Q: How can a small protein grip a site where greasy methionine, leucine and phenylalanine side chains lie among polar and charged groups? The target is an SRPBCC domain-containing protein from Lewinellaceae.

Target sequence: MENTVWEFQHAVTCQASCAQIWSFLTDVTNWERLEGTTVNWIRIYGPFDTGTNGETKMPGKMPQRWVIGPVEEERLMVIEVPLEGAVFYNRTELESLEEGKTRILRTMSLAGPNAAGMTDGMQAFEQNAPLGLAKMAREIEAKVAEERKNS

Starting 71-residue minibinder: DDDDDDDDDVRLEKIIKIDGKIIFIFVTASGSPILVVYDADGNSTVEKSDDDGIEDAEEKADMYLPLYLFL

A model of the two together, with the target as the first chain:
Amino acid sequence: MENTVWEFQHAVTCQASCAQIWSFLTDVTNWERLEGTTVNWIRIYGPFDTGTNGETKMPGKMPQRWVIGPVEEERLMVIEVPLEGAVFYNRTELESLEEGKTRILRTMSLAGPNAAGMTDGMQAFEQNAPLGLAKMAREIEAKVAEERKNS
Amino acid sequence: DDDDDDDDDVRLEKIIKIDGKIIFIFVTASGSPILVVYDADGNSTVEKSDDDGIEDAEEKADMYLPLYLFL
């Protein structure tokens, strides 16, 4: 609907099934743990389905609202972040490569009337985003490995 | 006129997460760095080698900070 003014895709391979990755991603307490002390809390106000609101509270800042956009179980989710005259989209897609091995494709994009004014900083985000996705994949793998030991 | 501060426009060059801090590194038109640092206690501070562009850097850091949540 709105014109996208910036888009960046990056991917990682994760040694876990789509179901395992999905279980991790749809539990926002995992997001909170990955952030550590850079957030105070992350809350979702309903089921993990299209239209559900959530908030992330960073120290010293008002909570940042986000909304769950399109969801296709174990395949696709989009988190939408309303900003001043713009929307940031974080799209995550899962593709099974083989049993227990999944490609996670993330597409970040920025659209809306004020989005163009933000794009001069996006190279720094492109530099960091693959590192964050890799960290998430490693945490998922560690959790999966720990669950196997405890079963 | 000349007060429109072509020299005050800053560009975000790098984002660093370390020791519970988020550091936005901006570069002025002259090439000088300006660091905007957010800490785990909710404080924000500015560290710089030159004073031009501080207000622009602070405004841009606040604008970019919500996007950090998805890195």

A: It has to cover the greasy surface without leaving buried polar groups unpaired. All the structures and outcomes here are computed, and none has been checked by experiment.

Q: What do Lys60Val and Leu67Ile, in the binder's helix, do?

A: Predicted binding is much stronger, and both changes are carried forward. Ile67 keeps leucine's contacts with target Phe88, Met122 and Phe125, trading Met118 for Leu83. Lys60 only grazed target Asp120, and Val60 has no lasting partner. Isoleucine may fit this greasy pocket better, but the credit cannot be divided.

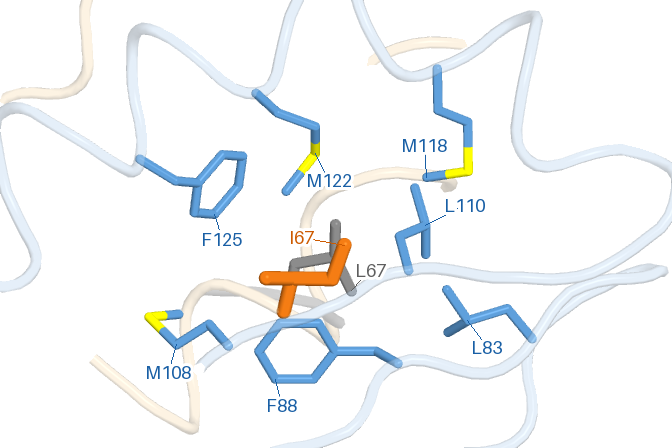
Leu67Ile near target Leu83, Phe88, Met122 and Phe125, with the old side chain gray, the new one orange and target residues blue. Only one of the repeated predictions is pictured each time, with dashes for its possible hydrogen bonds; the text follows the consensus of the predictions, so the two can differ.

Q: And Arg11Ile, in the first strand, with helical Leu69Ala?

A: Predicted binding is essentially unchanged, so neither is kept. Isoleucine touches target Asp120 as arginine did. Ala69 gives up target Thr56 but still reaches Met58, suggesting that a small side chain suffices.

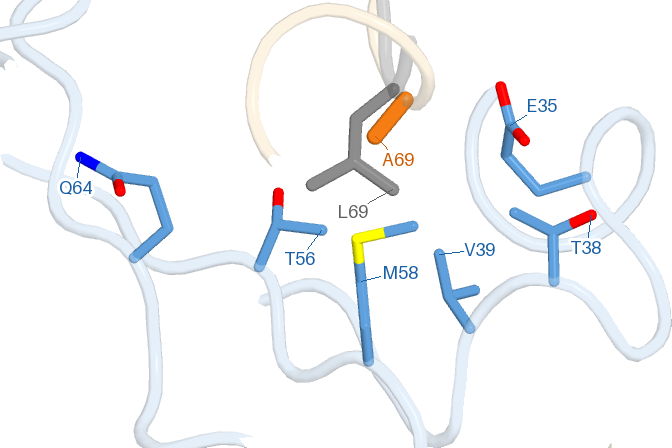
Leu69Ala near target Thr56 and Met58.

Q: What about first-strand Glu13Phe with helical Leu65Asn?

A: This candidate underperforms badly in silico, with no reliable binding arrangement. Glu13 was peripheral, whereas Leu65 rested against target Met58 and Lys61. Polar asparagine may suit that methionine poorly, though either change could be responsible.

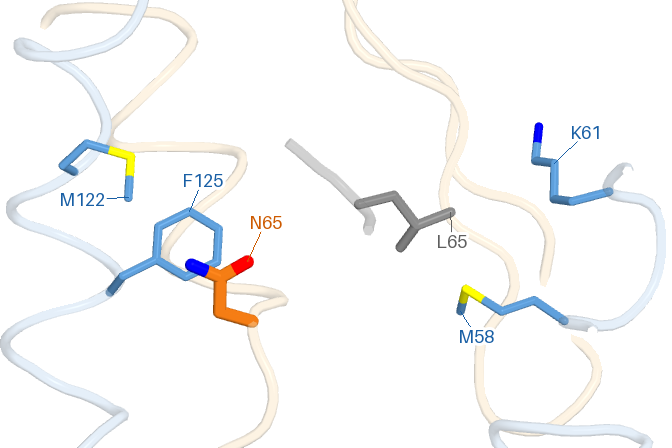
Leu65Asn, overlaid on the earlier pose, near target Met58 and Lys61.

Q: Tyr38Val and Gly42Val, in the third and fourth strands?

A: They bring a large predicted loss, leaving the binder's placement uncertain. Tyr38 lay against target Lys61, which valine may be too short to reach. Gly42 skimmed target Pro59 and Gly60, where a side chain might cause crowding.

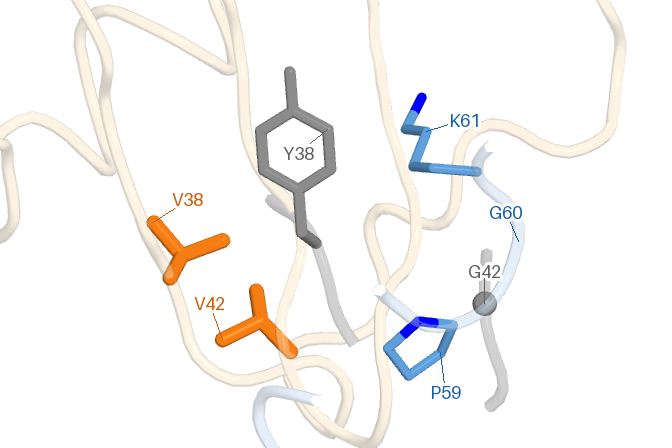
Tyr38Val and Gly42Val, overlaid on the earlier pose, near target Pro59, Gly60 and Lys61.

Q: How do first-strand Ile15Ser and Leu71Gly, at the binder's tip, fare?

A: Predicted binding is far weaker, and the binder shifts. Ser15 retains the backbone hydrogen bond to target Asn128 but loses the packing against Ala124 and Phe125. Gly71 only brushes target Met108, Phe125 and Ala129, which leucine covered. Stripping hydrophobic bulk from around that phenylalanine is the likely cost.

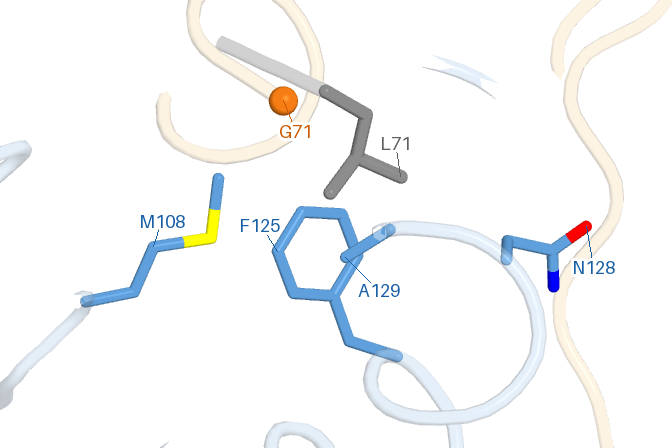
Leu71Gly near target Met108, Phe125, Asn128 and Ala129.

Q: Leu65Val with Phe70Lys, both in the helix?

A: The predicted loss is large, and no dependable pose emerges. Phe70 nestled among target Trp66, Ile79, Val81, Phe88 and Asn90, a mostly nonpolar pocket where burying a charge should be costly. Shortening Leu65 may contribute too.

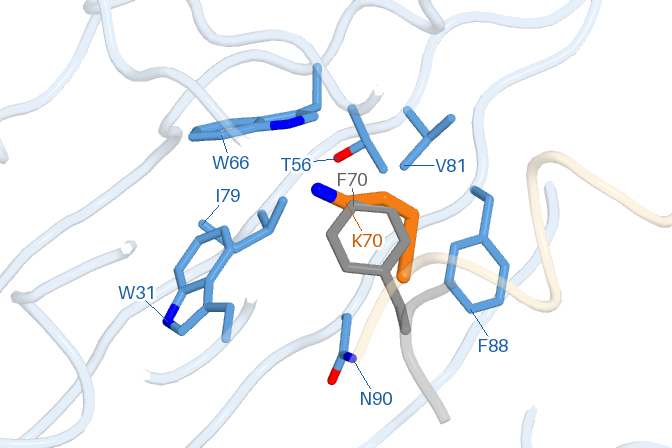
Phe70Lys near target Trp66, Ile79, Val81, Phe88 and Asn90.

Q: What if the helix carries Leu65Ile and Tyr68Leu?

A: It underperforms by a wide margin in silico. Ile65 preserves contact with target Met58 and Lys61, while position 68 moves from target Thr38 to Met58 and Phe125. Binder Leu12 loses that phenylalanine, and other contacts rearrange. The tyrosine may help seat the binder, although three different replacements of Leu65 have now accompanied losses.

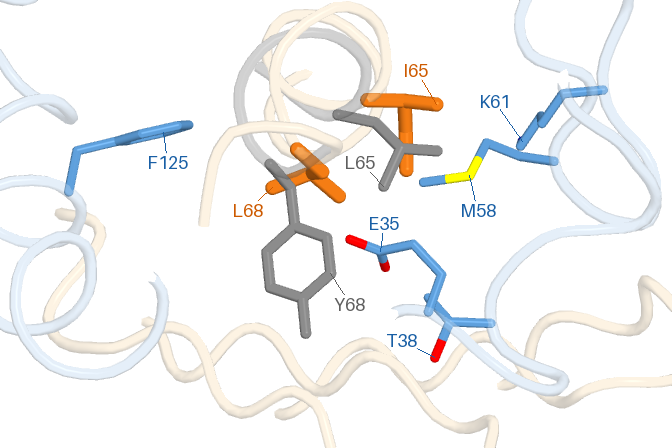
Leu65Ile and Tyr68Leu near target Thr38, Met58, Lys61 and Phe125.

Q: First-strand Lys17Glu with Ala40Ser, in a loop?

A: Predicted binding holds about level, and neither is adopted. Lys17 hydrogen-bonded to target Thr38 and the Glu35 backbone, but sat near positively charged Lys135. Glutamate simply leans on Thr38, so lost bonds and relieved repulsion may cancel. Position 40 stays at the fringe, by target Thr37 and Pro59.

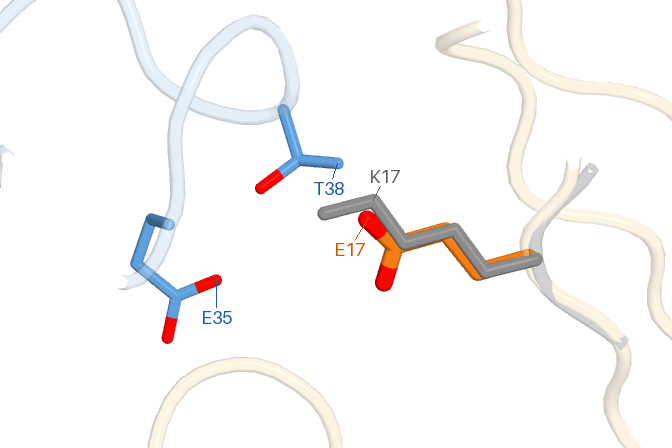
Lys17Glu near target Glu35 and Thr38.

Q: How about first-strand Lys14Tyr and helical Glu58Phe?

A: Predicted binding is much weaker. Tyr14, like lysine, scarcely meets target Ala124 and Gln127. Phe58 forfeits glutamate's salt bridge to target Lys61 and finds no replacement. That bridge also vanished harmlessly with Arg11Ile and Leu69Ala, so its loss alone is an incomplete explanation.

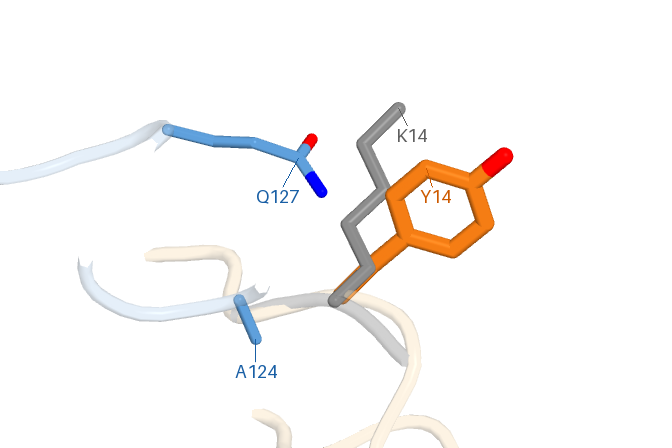
Lys14Tyr near target Ala124 and Gln127.

Q: Ser44Gln, in the fourth strand, with helical Leu69Tyr?

A: A large predicted loss follows, without a trustworthy pose. Ser44 had only a glancing contact with target Lys61. Position 69 tolerated alanine, so tyrosine may be too bulky beside target Thr56 and Met58, though the glutamine cannot be cleared.

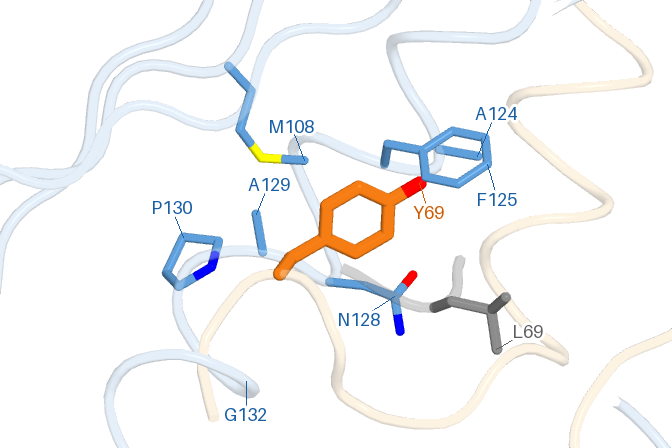
Leu69Tyr, overlaid on the earlier pose, with target Met108, Phe125, Asn128 and Ala129.

Q: What do Phe70His and Leu71Met do at the end of the helix?

A: They outperform the best design so far in silico, and both are carried forward. His70 keeps contact with target Trp66 and Val81 and the backbone hydrogen bond to Asn90. It leaves target Ile79 and Phe88, but reaches Gln64 and hydrogen-bonds to Thr56. Met71 loses target Met108, still covers Phe125, Asn128 and Ala129, and adds backbone hydrogen bonds to Asn90 and Arg106. Unlike lysine, histidine offers a flat, potentially neutral ring that may satisfy the pocket's polar edge, but neither change is isolated.

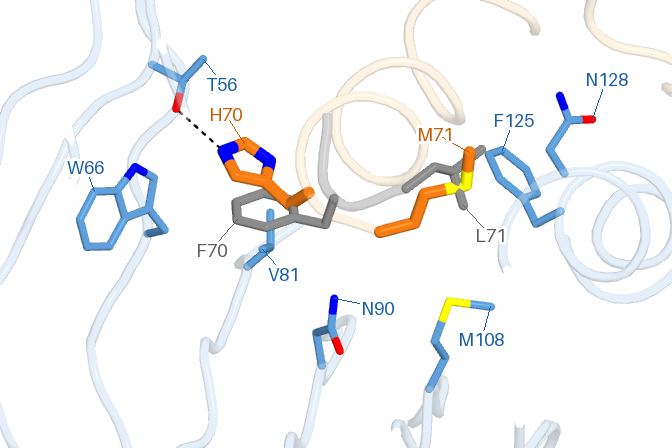
Phe70His and Leu71Met near target Thr56, Trp66, Asn90 and Phe125.

Q: Arg11Ile again, now with Asp19Pro in a loop?

A: Predicted binding is far weaker, and the pose is unresolved. Arg11 only skirted target Asp120, and Asp19 had no regular partner. Since Ile11 was tolerated earlier, proline distorting the binder's loop is the likelier cause.

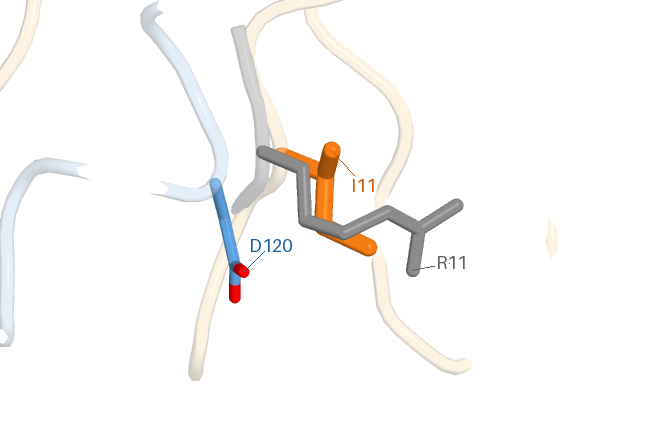
Arg11Ile, overlaid on the earlier pose, near target Asp120.

Q: First-strand Leu12Pro with helical Asp62Glu?

A: The pair underperforms severely in silico, yielding no convincing complex. Leu12 lay on target Ala124 and Phe125, and Asp62 formed a salt bridge with target Lys61. Glutamate conserves the charge, whereas proline removes a backbone hydrogen-bond donor and could disrupt the strand.

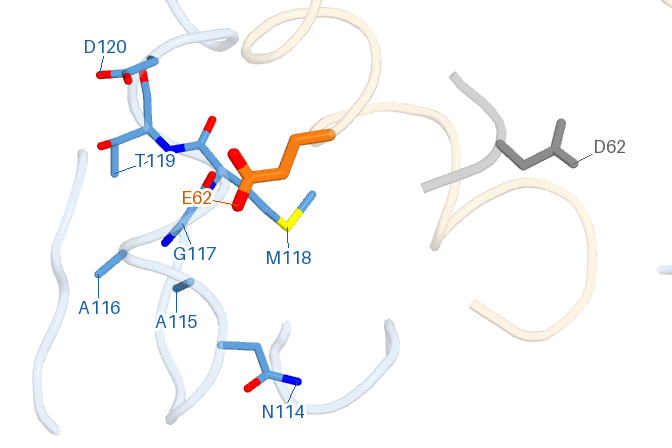
Asp62Glu, overlaid on the earlier pose, with target Gly117, Met118 and Asp120.

Q: And Leu12Pro with Asp50Ser, in a loop?

A: This too is a large predicted loss with no settled pose. Asp50 made no consistent target contact, which adds to the suspicion of proline.

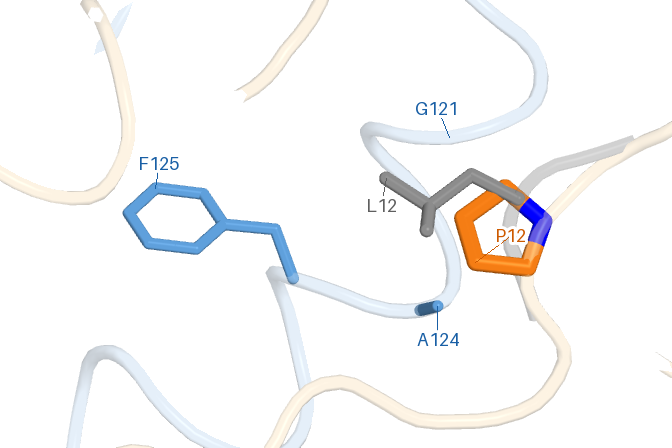
Leu12Pro near target Gly121, Ala124 and Phe125.

Q: Leu12Pro with fourth-strand Glu47Ile?

A: Predicted binding is weaker. Here a pose survives, with Pro12 touching target Gly121 instead of Ala124 and Phe125. Neither residue at position 47 engages the target steadily, so the contacts do not explain why this loss is smaller.

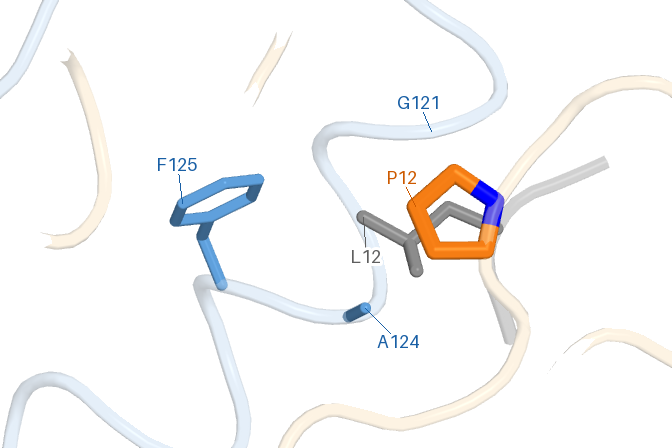
Leu12Pro beside target Gly121, Ala124 and Phe125.

Q: How do Arg11Ile and Leu69Ala fare alongside His70 and Met71?

A: There is again no clear predicted gain or loss, and they are set aside. Ile11 rests on target Asp120, and Ala69 maintains leucine's contact with target Met58. Neither original side chain appears essential.

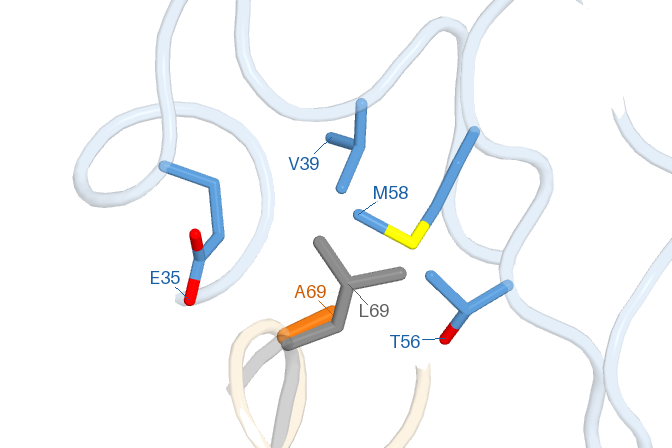
Leu69Ala near target Val39, Thr56 and Met58.

Q: Asp1Ser, at the N-terminus, with Ala40Ser in its loop?

A: The candidate performs about equally in silico and is not retained. Position 1 has no stable contact, and Ser40 hardly reaches target Thr37 and Pro59, so little changes at the interface.

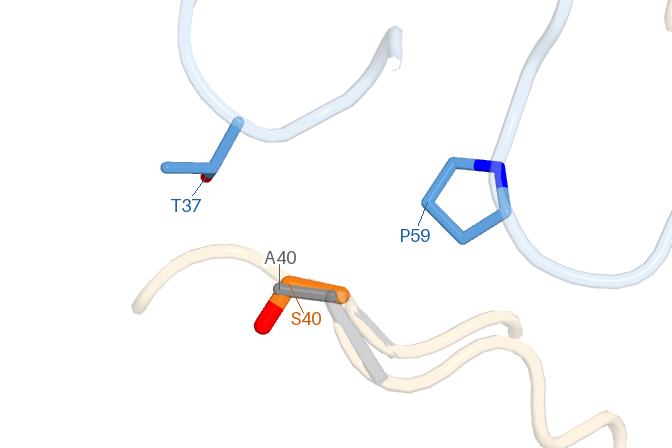
Ala40Ser near target Thr37 and Pro59.

Q: Asp6Glu, in the N-terminal loop, with helical Pro66Ile?

A: The result is a predicted loss. Position 6 stays disengaged. Ile66 adds target Met58 to proline's partners, Gln64 and Leu83, but binder Tyr38 loses Met58 and binder Leu65 loses target Lys61. Proline may shape the helix in a way that positions its neighbors.

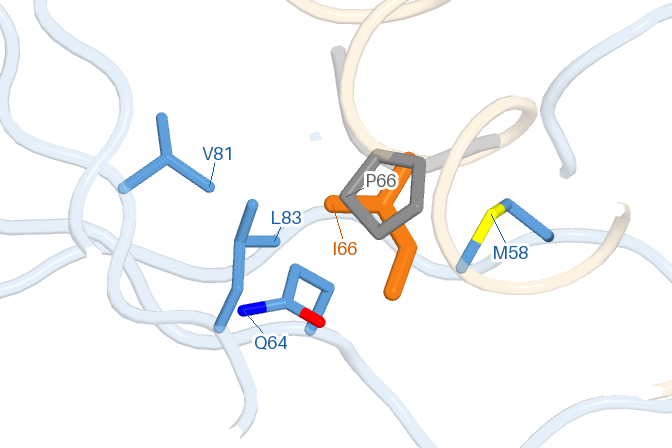
Pro66Ile near target Met58, Gln64 and Leu83.

Q: Which design is best overall?

A: The one combining Lys60Val, Leu67Ile, Phe70His and Leu71Met. Its predicted binding is much stronger than the starting design's, and its interface is modelled with confidence.

Its sequence: DDDDDDDDDVRLEKIIKIDGKIIFIFVTASGSPILVVYDADGNSTVEKSDDDGIEDAEEVADMYLPIYLHM

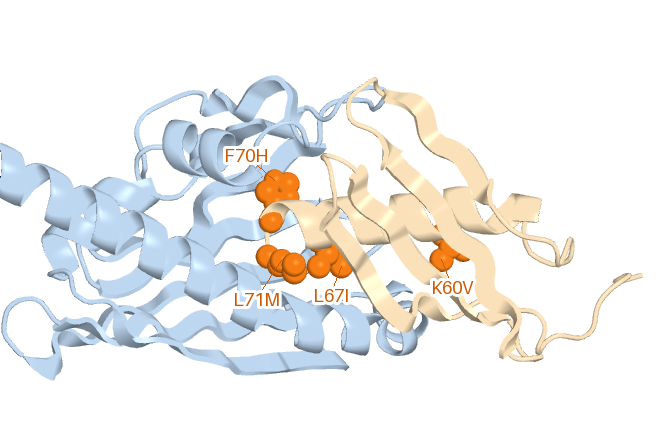
The final complex, with the target pale blue, the binder pale orange and side chains that differ from the start as orange spheres.

Q: What does this target want from a binder?

A: The predictions favor hydrophobic cover around target Phe125, supplied by binder Leu12, Ile15, Tyr64, Ile67 and Met71. At binder position 70 they favor a ring, ideally one able to hydrogen-bond to target Thr56. Binder Tyr38 and Leu65 rest on target Met58 and Lys61, with acidic Glu58 and Asp62 pairing with that lysine. Binder Pro66 and Tyr68 seem worth keeping, while positions 11, 17, 40 and 69 allow some variation.

They disfavor proline at binder position 12 and probably 19, lysine at 70, a bulky ring at 69, and shrinking 15 and 71 together. Because the changes came in pairs, each single-position preference remains an inference.